Swapping residues in an antibody Fv against an NADPH-dependent FMN reductase-like protein

The target is an NADPH-dependent FMN reductase-like domain-containing protein from Desulfobulbaceae bacterium A2.

Target sequence: MTVLALSGSPRRNGNSETLLQRALDELASLGKQSRVIRLNELAIRPCQGCGGCDKTGLCVIDDDMQEIYRAIDAADQLLLVSPIYFYGLTAQAKTAVDRSQAPWSRRYALRQPPPHPRGNERLAYLLSIGATRGEKLFDGALLSARYAFDAMGFSWGGALLLRNLDERGAAASNPEALEQAAALGRCIAAGTPLPSTERAAAAVGTSS

Starting Fv, with heavy (H:) and light (L:) chains each numbered sequentially: VH: EVQLVESGGGLIQPGGSLRLSCAASGLDVEHRFISWVRQAPGKGLEWVSVIIRYDLTLYADSVKGRFTISRDNSKNTLYLQMNSLRAEDTAVYYCARFNYREDSWGQGTLVTVSS VL: DIQMTQSPSSLSASVGDRVTITCQASQDIGSSLNWYQQKPGKAPKLLIYDASNLRTGVPSRFSGSGSGTDFTFTISSLQPEDIATYYCQQMHSIPRTFGQGTRLEIK

The predicted pose of the binder on its target:
Amino acid sequence: MTVLALSGSPRRNGNSETLLQRALDELASLGKQSRVIRLNELAIRPCQGCGGCDKTGLCVIDDDMQEIYRAIDAADQLLLVSPIYFYGLTAQAKTAVDRSQAPWSRRYALRQPPPHPRGNERLAYLLSIGATRGEKLFDGALLSARYAFDAMGFSWGGALLLRNLDERGAAASNPEALEQAAALGRCIAAGTPLPSTERAAAAVGTSS
Amino acid sequence: EVQLVESGGGLIQPGGSLRLSCAASGLDVEHRFISWVRQAPGKGLEWVSVIIRYDLTLYADSVKGRFTISRDNSKNTLYLQMNSLRAEDTAVYYCARFNYREDSWGQGTLVTVSS
Amino acid sequence: DIQMTQSPSSLSASVGDRVTITCQASQDIGSSLNWYQQKPGKAPKLLIYDASNLRTGVPSRFSGSGSGTDFTFTISSLQPEDIATYYCQQMHSIPRTFGQGTRLEIK
């Protein structure tokens, strides 16, 4: 049982990766294995719209995304982690998300069997943080993640969406945010959806 | 550093068979697209074959049905099994990786098909 | 398969000359075109990727342009060490087809 975490953070040890690590620590305490791929450390070309995947369902670009495709197809569950940049996923995360065209072609255009023994019932989750409190802050990230997960052969596991985490170290100093990350880890370990699929935390960093 | 080293070339009669090897280091043959490319004496480069994810194989029309590309991930080695060889298969055979901004080539191995 | 037609097949030029080689694809390949240099007895080496981007360490006298179906490779001031055969290659689809090559010699 292996959980794949894709981190779209542009830097190591930021607030989103602090929360990721808390979720992964909880997974490990429950005897589950995880693999982390940091998208900012990879060379991934944006999808070129070339149609090269139309006949095979496999992307023709030989870059670091090929390792991600293989990891996604092998994983029992997926966690995408991204801070919000300009009302969406980071550029690093969005670049990988846009490469979902090949898995989409595999699943929907070619109708090939799923690459994983659990079929398309595997769960994928989003963990995202925003520096502000805007009501619409996560709408773009949610849409992008849900459609990418579906294309990649996952069912929606839910999202942990945390507002008002701006300053360096804010997540590490926020016990409620850390507990929600741990709860996400427990849901992933159990293979169950989050109880609330678009959860926005009233973290300690909000007006109390 | 990526290194690709071809071997297995030689002289063979028409209709014969030969197996080329490409030993790789600095990259993982399971995870990357490594192609065979050939060059007949005094002629241009011709793409021959590639193996990609999940052992999907693709071939130039000129070799379909006669050549088989494969890999052994435990030895990090790519193979080209060449059957029913013809005089026009005479070439230096390269294993190569090329993507949109990088390339790696071996030094080539000569295959001569002659009576 | 995408056919790549390269022109001229050979040319001679003097040191300091501007040299132009063209490559035409049989269908729209966007900017997915590479240019390679091959010196006698050596493997090819990539000079230009994505039609116009110089690979690190390649001298600035080399350049490329074009998109769609028509592509141009230029040496702004030919040097003696540029004697080679030059190939275009499309990176749009598999097979990764090559042009037939242009043999460049110094007069």

Every structure and outcome here comes from a computer prediction, and nothing was measured in a lab.

The first design swaps H:N99I, and predicted affinity falls sharply. In the starting Fv, this CDR-H3 asparagine rests against the target's D62 and hydrogen-bonds to its backbone (target residues carry no prefix). Isoleucine has no polar side-chain group to make that bond, a plausible cause, although the modelled complex is too uncertain to show its contacts.

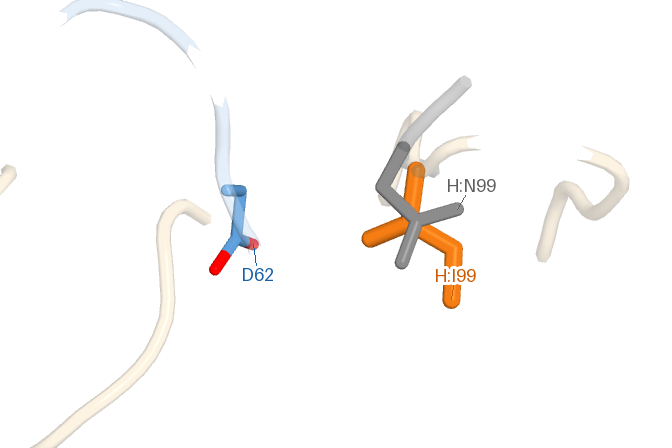
H:N99I beside D62, with the old side chain in gray, the new one in orange and the target in blue. Here and below, any dashes link polar atoms that lie close in one sampled model; the discussion ignores those that don't recur across predictions.

With H:I52F, in CDR-H2, predicted binding is about the same. Both side chains lie against L58, suggesting that either hydrophobic shape will serve. Elsewhere, H:D28 gains a salt bridge to R70, while H:F33 picks up C59 but loses its backbone hydrogen bond to D62. The starting Fv remains the current lead.

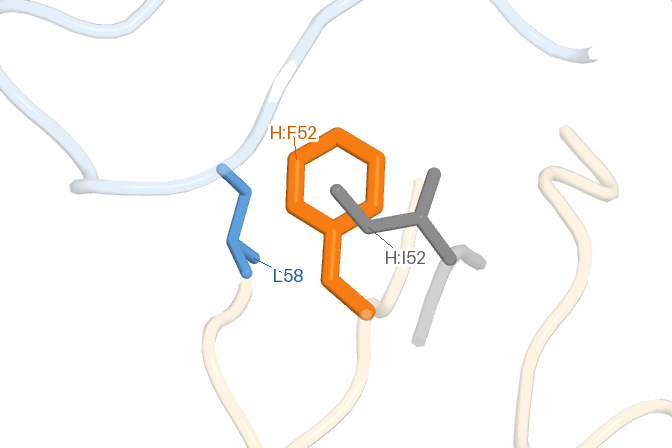
H:I52F next to the target's L58.

The swap H:Y54H is predicted to impair binding and is set aside. This CDR-H2 tyrosine presses against L58 and D73 and hydrogen-bonds to D73, whereas histidine keeps no stable contact, probably because it is too short. H:H31 gains a hydrogen bond to E67, but the neighbours H:I52 and H:L56 lose their hold on L58 and T56, respectively.

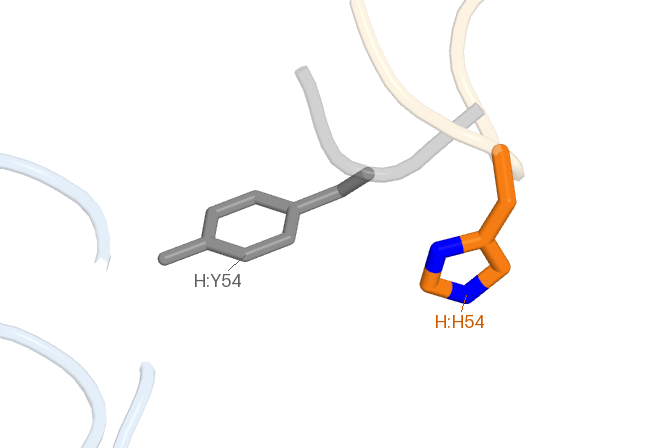
H:Y54H, with the old binder overlaid on the new pose and no target residue near enough to draw.

A design carrying H:Y54I is much less likely to bind, by the model, and is also dropped. No reliable pose emerges, so the explanation rests on chemistry: isoleucine is hydrophobic enough for L58, but it lacks tyrosine's reach and the hydroxyl that meets D73.

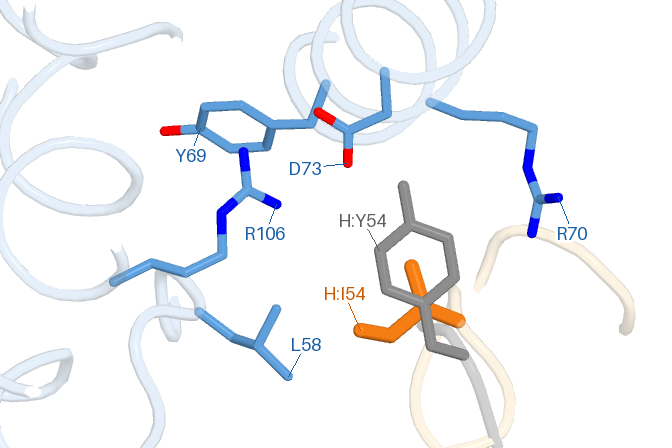
H:Y54I with the target's L58, Y69, R70, D73 and R106.

Predicted affinity rises with H:L56V, which becomes the current lead. In CDR-H2, leucine touches both T56 and L58, while the shorter valine keeps only L58 in this model. Farther away, H:Y100 gains contact with I61. A smaller side chain may let the Fv settle more comfortably, but the contacts do not clearly explain the gain.

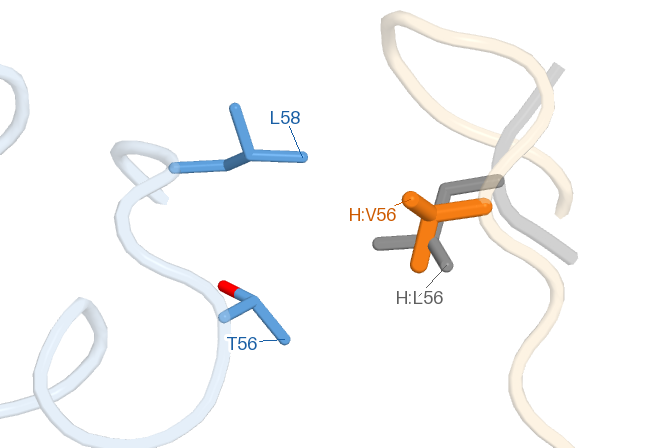
H:L56V near the target's T56 and L58.

In CDR-H1, H:F33M lowers predicted affinity. Phenylalanine covers V60, D62 and Q66 and makes a backbone hydrogen bond to D62; methionine retains only the packing against V60 and D62. H:R97 also loses its bond to the D62 backbone, and H:Y100 lets go of I61. A flexible chain seems to fill this spot less well than a flat ring, so phenylalanine stays.

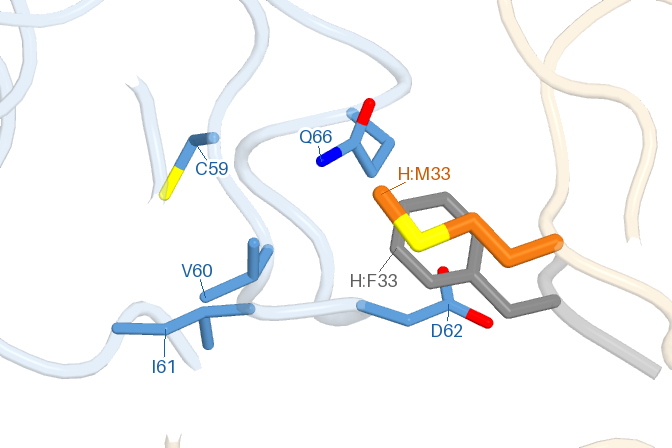
H:F33M among the target's C59, V60, I61, D62 and Q66.

H:F33W is predicted to impair binding severely. Tryptophan still reaches V60, D62 and Q66, yet both it and H:R97 lack the earlier hydrogen bonds with D62, and L:I94 comes away from V60. The larger ring probably crowds its neighbours. Together with the methionine result, this suggests a site sized for phenylalanine, which is retained.

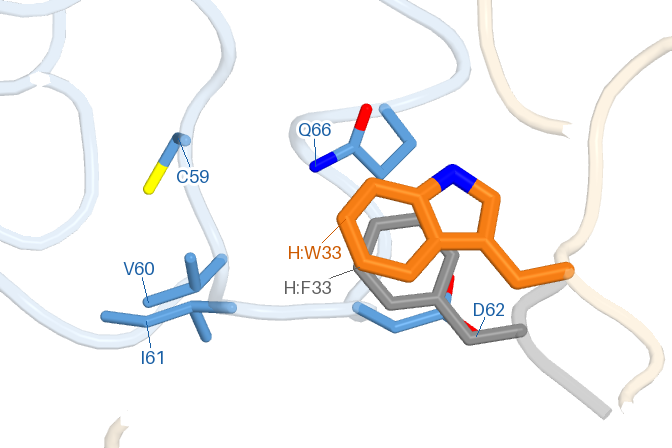
H:F33W among the target's C59, V60, I61, D62 and Q66.

The swap H:R53L is predicted to improve binding and is carried forward. This CDR-H2 arginine lies against L58 and Y69 and forms a salt bridge with D73, while leucine keeps just L58. H:R32 also loses its bond to the D63 backbone, and H:Y54 leaves R106 and P115. These losses cannot account for the gain. One possibility is that a nonpolar side chain suits L58 and avoids bringing positive charge near R70 and R106.

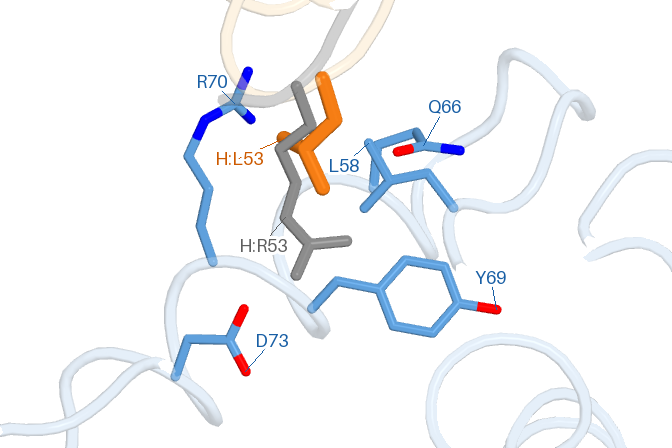
H:R53L with the target's L58, Q66, Y69, R70 and D73.

H:R101V leaves predicted affinity essentially unchanged. The CDR-H3 arginine only grazes A43, and valine makes no lasting contact, so there is apparently little to lose here. The current lead keeps its arginine.

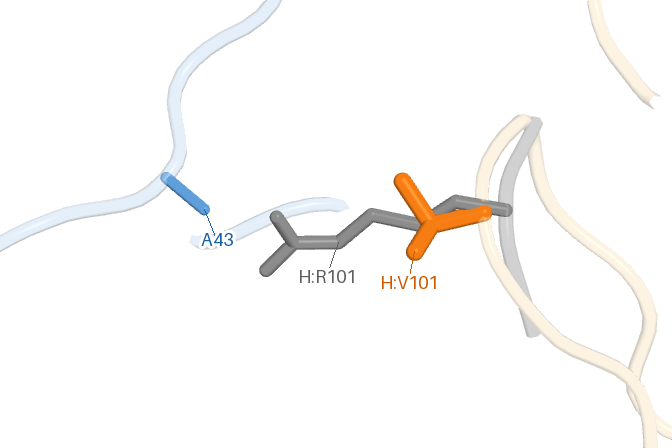
H:R101V near the target's A43.

Combining H:N99R with L:H92F gives a design that is more likely to bind, by the model, and it becomes the current lead. Where asparagine bonded to the D62 backbone, arginine lies along D62 and D63 and forms salt bridges with D62, D64 and E67. In CDR-L3, phenylalanine keeps histidine's contact with C50 and adds Q48. Around them, H:R32 switches its salt bridge from D64 to E67, and H:Y100 gains a backbone hydrogen bond to D62 as H:F33 loses its own. Positive charge plausibly suits this acidic patch, where isoleucine fared poorly, but neither swap is tested alone, so the credit belongs to the pair.

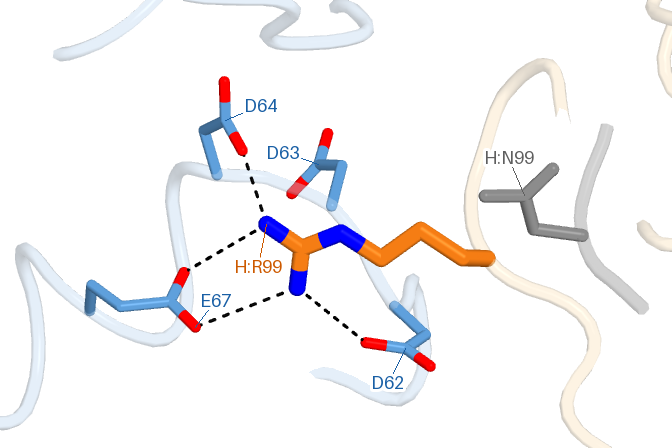
H:N99R facing the target's D62, D63, D64 and E67.

Predicted affinity falls when L:S32A and L:I94L are made together, and neither is kept. The CDR-L1 serine hydrogen-bonds to R45 and Q48, which alanine merely brushes. In CDR-L3, leucine sits against V60 just as isoleucine does. The missing hydroxyl is the likelier cause, though this design cannot separate the two effects.

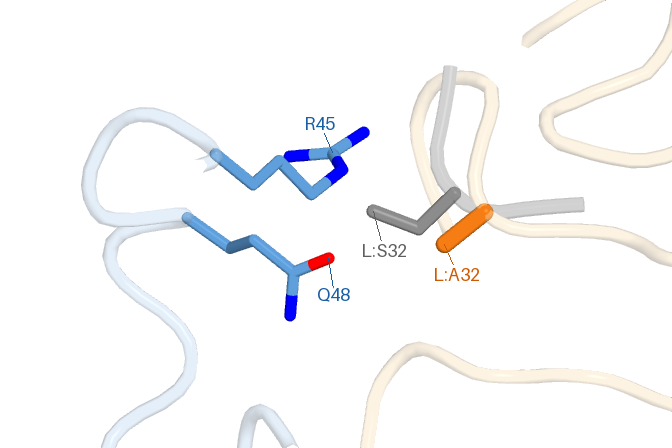
L:S32A beside the target's R45 and Q48.

With L:S31F, the model sees no real change in binding, and the current lead stands. This serine hydrogen-bonds to R45, while phenylalanine finds no consistent partner. The bond appears dispensable, perhaps because L:S32 and L:D50 also engage R45.

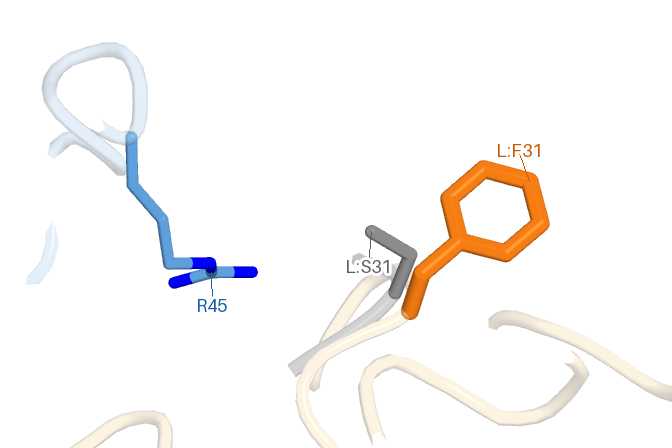
L:S31F near the target's R45.

A design pairing H:L53Q with L:G30S is less likely to bind, by the model, and is not taken up. In the current lead, H:L53 touches L58 and R70; glutamine keeps L58 but gives up R70 and hydrogen-bonds to Q66. In CDR-L1, serine just skims Q48, where glycine had no regular contact. H:R32 also ends up near the like-charged R70. The new hydrogen bond is evidently not enough to make the pair favorable.

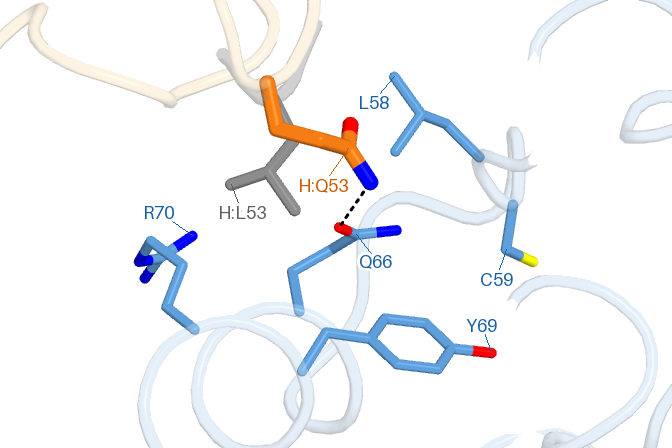
H:L53Q with the target's L58, C59, Q66, Y69 and R70.

H:Y54F brings a large fall in predicted affinity, so tyrosine stays. Phenylalanine still meets L58, but both the packing and the hydrogen bond with D73 disappear. H:R32 also loses its salt bridge to E67 and sits near R70. This swap removes only the hydroxyl, so with the histidine and isoleucine results it suggests that the position needs a hydrogen-bond donor held at tyrosine's full length.

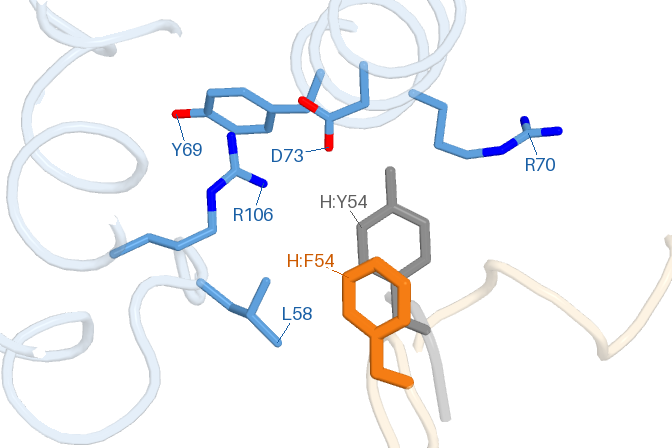
H:Y54F with the target's L58, Y69, R70, D73 and R106.

On its own, L:G30S makes little difference to predicted binding and is not adopted. Serine again adds only a glancing contact with Q48, and H:R32 again approaches R70. Since both changes are tolerated here, H:L53Q is the probable cause of the earlier pair's decline, consistent with a preference for a nonpolar side chain at that position.

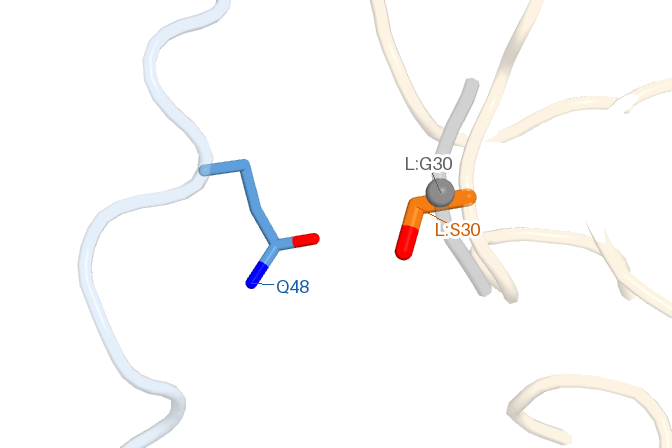
L:G30S near the target's Q48.

The best design overall carries H:R53L, H:L56V, H:N99R and L:H92F. Its interface is modelled with confidence, and it is predicted to bind far better than the starting Fv.

Final Fv: VH: EVQLVESGGGLIQPGGSLRLSCAASGLDVEHRFISWVRQAPGKGLEWVSVIILYDVTLYADSVKGRFTISRDNSKNTLYLQMNSLRAEDTAVYYCARFRYREDSWGQGTLVTVSS VL: DIQMTQSPSSLSASVGDRVTITCQASQDIGSSLNWYQQKPGKAPKLLIYDASNLRTGVPSRFSGSGSGTDFTFTISSLQPEDIATYYCQQMFSIPRTFGQGTRLEIK

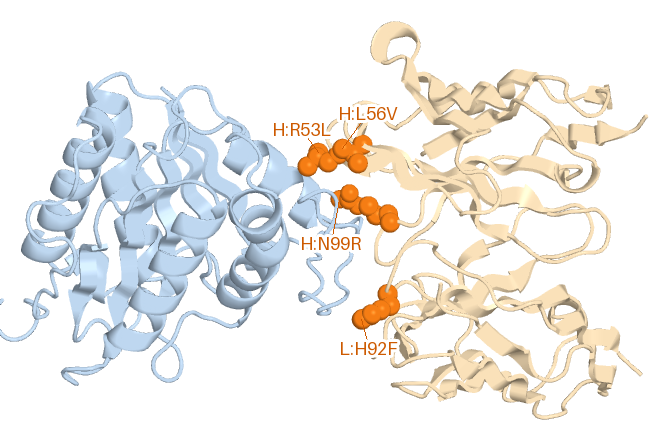
The whole final complex, with the target in pale blue, the binder in pale orange and side chains that differ from the start as orange spheres.

The predictions favor a binder that grips the target's loop from L58 to D63 and reaches the helix that follows. Around L58, they favor hydrophobic side chains, with H:I52 joined by H:L53 and the compact H:V56. Beside these, H:Y54 supplies the hydroxyl for D73, and H:F33 fits over V60 to D62 and Q66. The acidic D62, D64 and E67 are met by the positive charges of H:R32, H:R97 and H:R99. On the light chain, the polar L:S32 and acidic L:D50 hold R45, L:F92 covers Q48 and C50, and L:I94 and L:R96 engage V60. The support for H:R99 and L:F92 is joint, and that for L:S32 is indirect.

The predictions argue against replacing H:Y54, changing the size or shape of H:F33, putting isoleucine at H:99, or using arginine or, probably, glutamine at H:53. The peripheral positions H:101, L:30 and L:31 tolerate the swaps tried but show no predicted gain from them.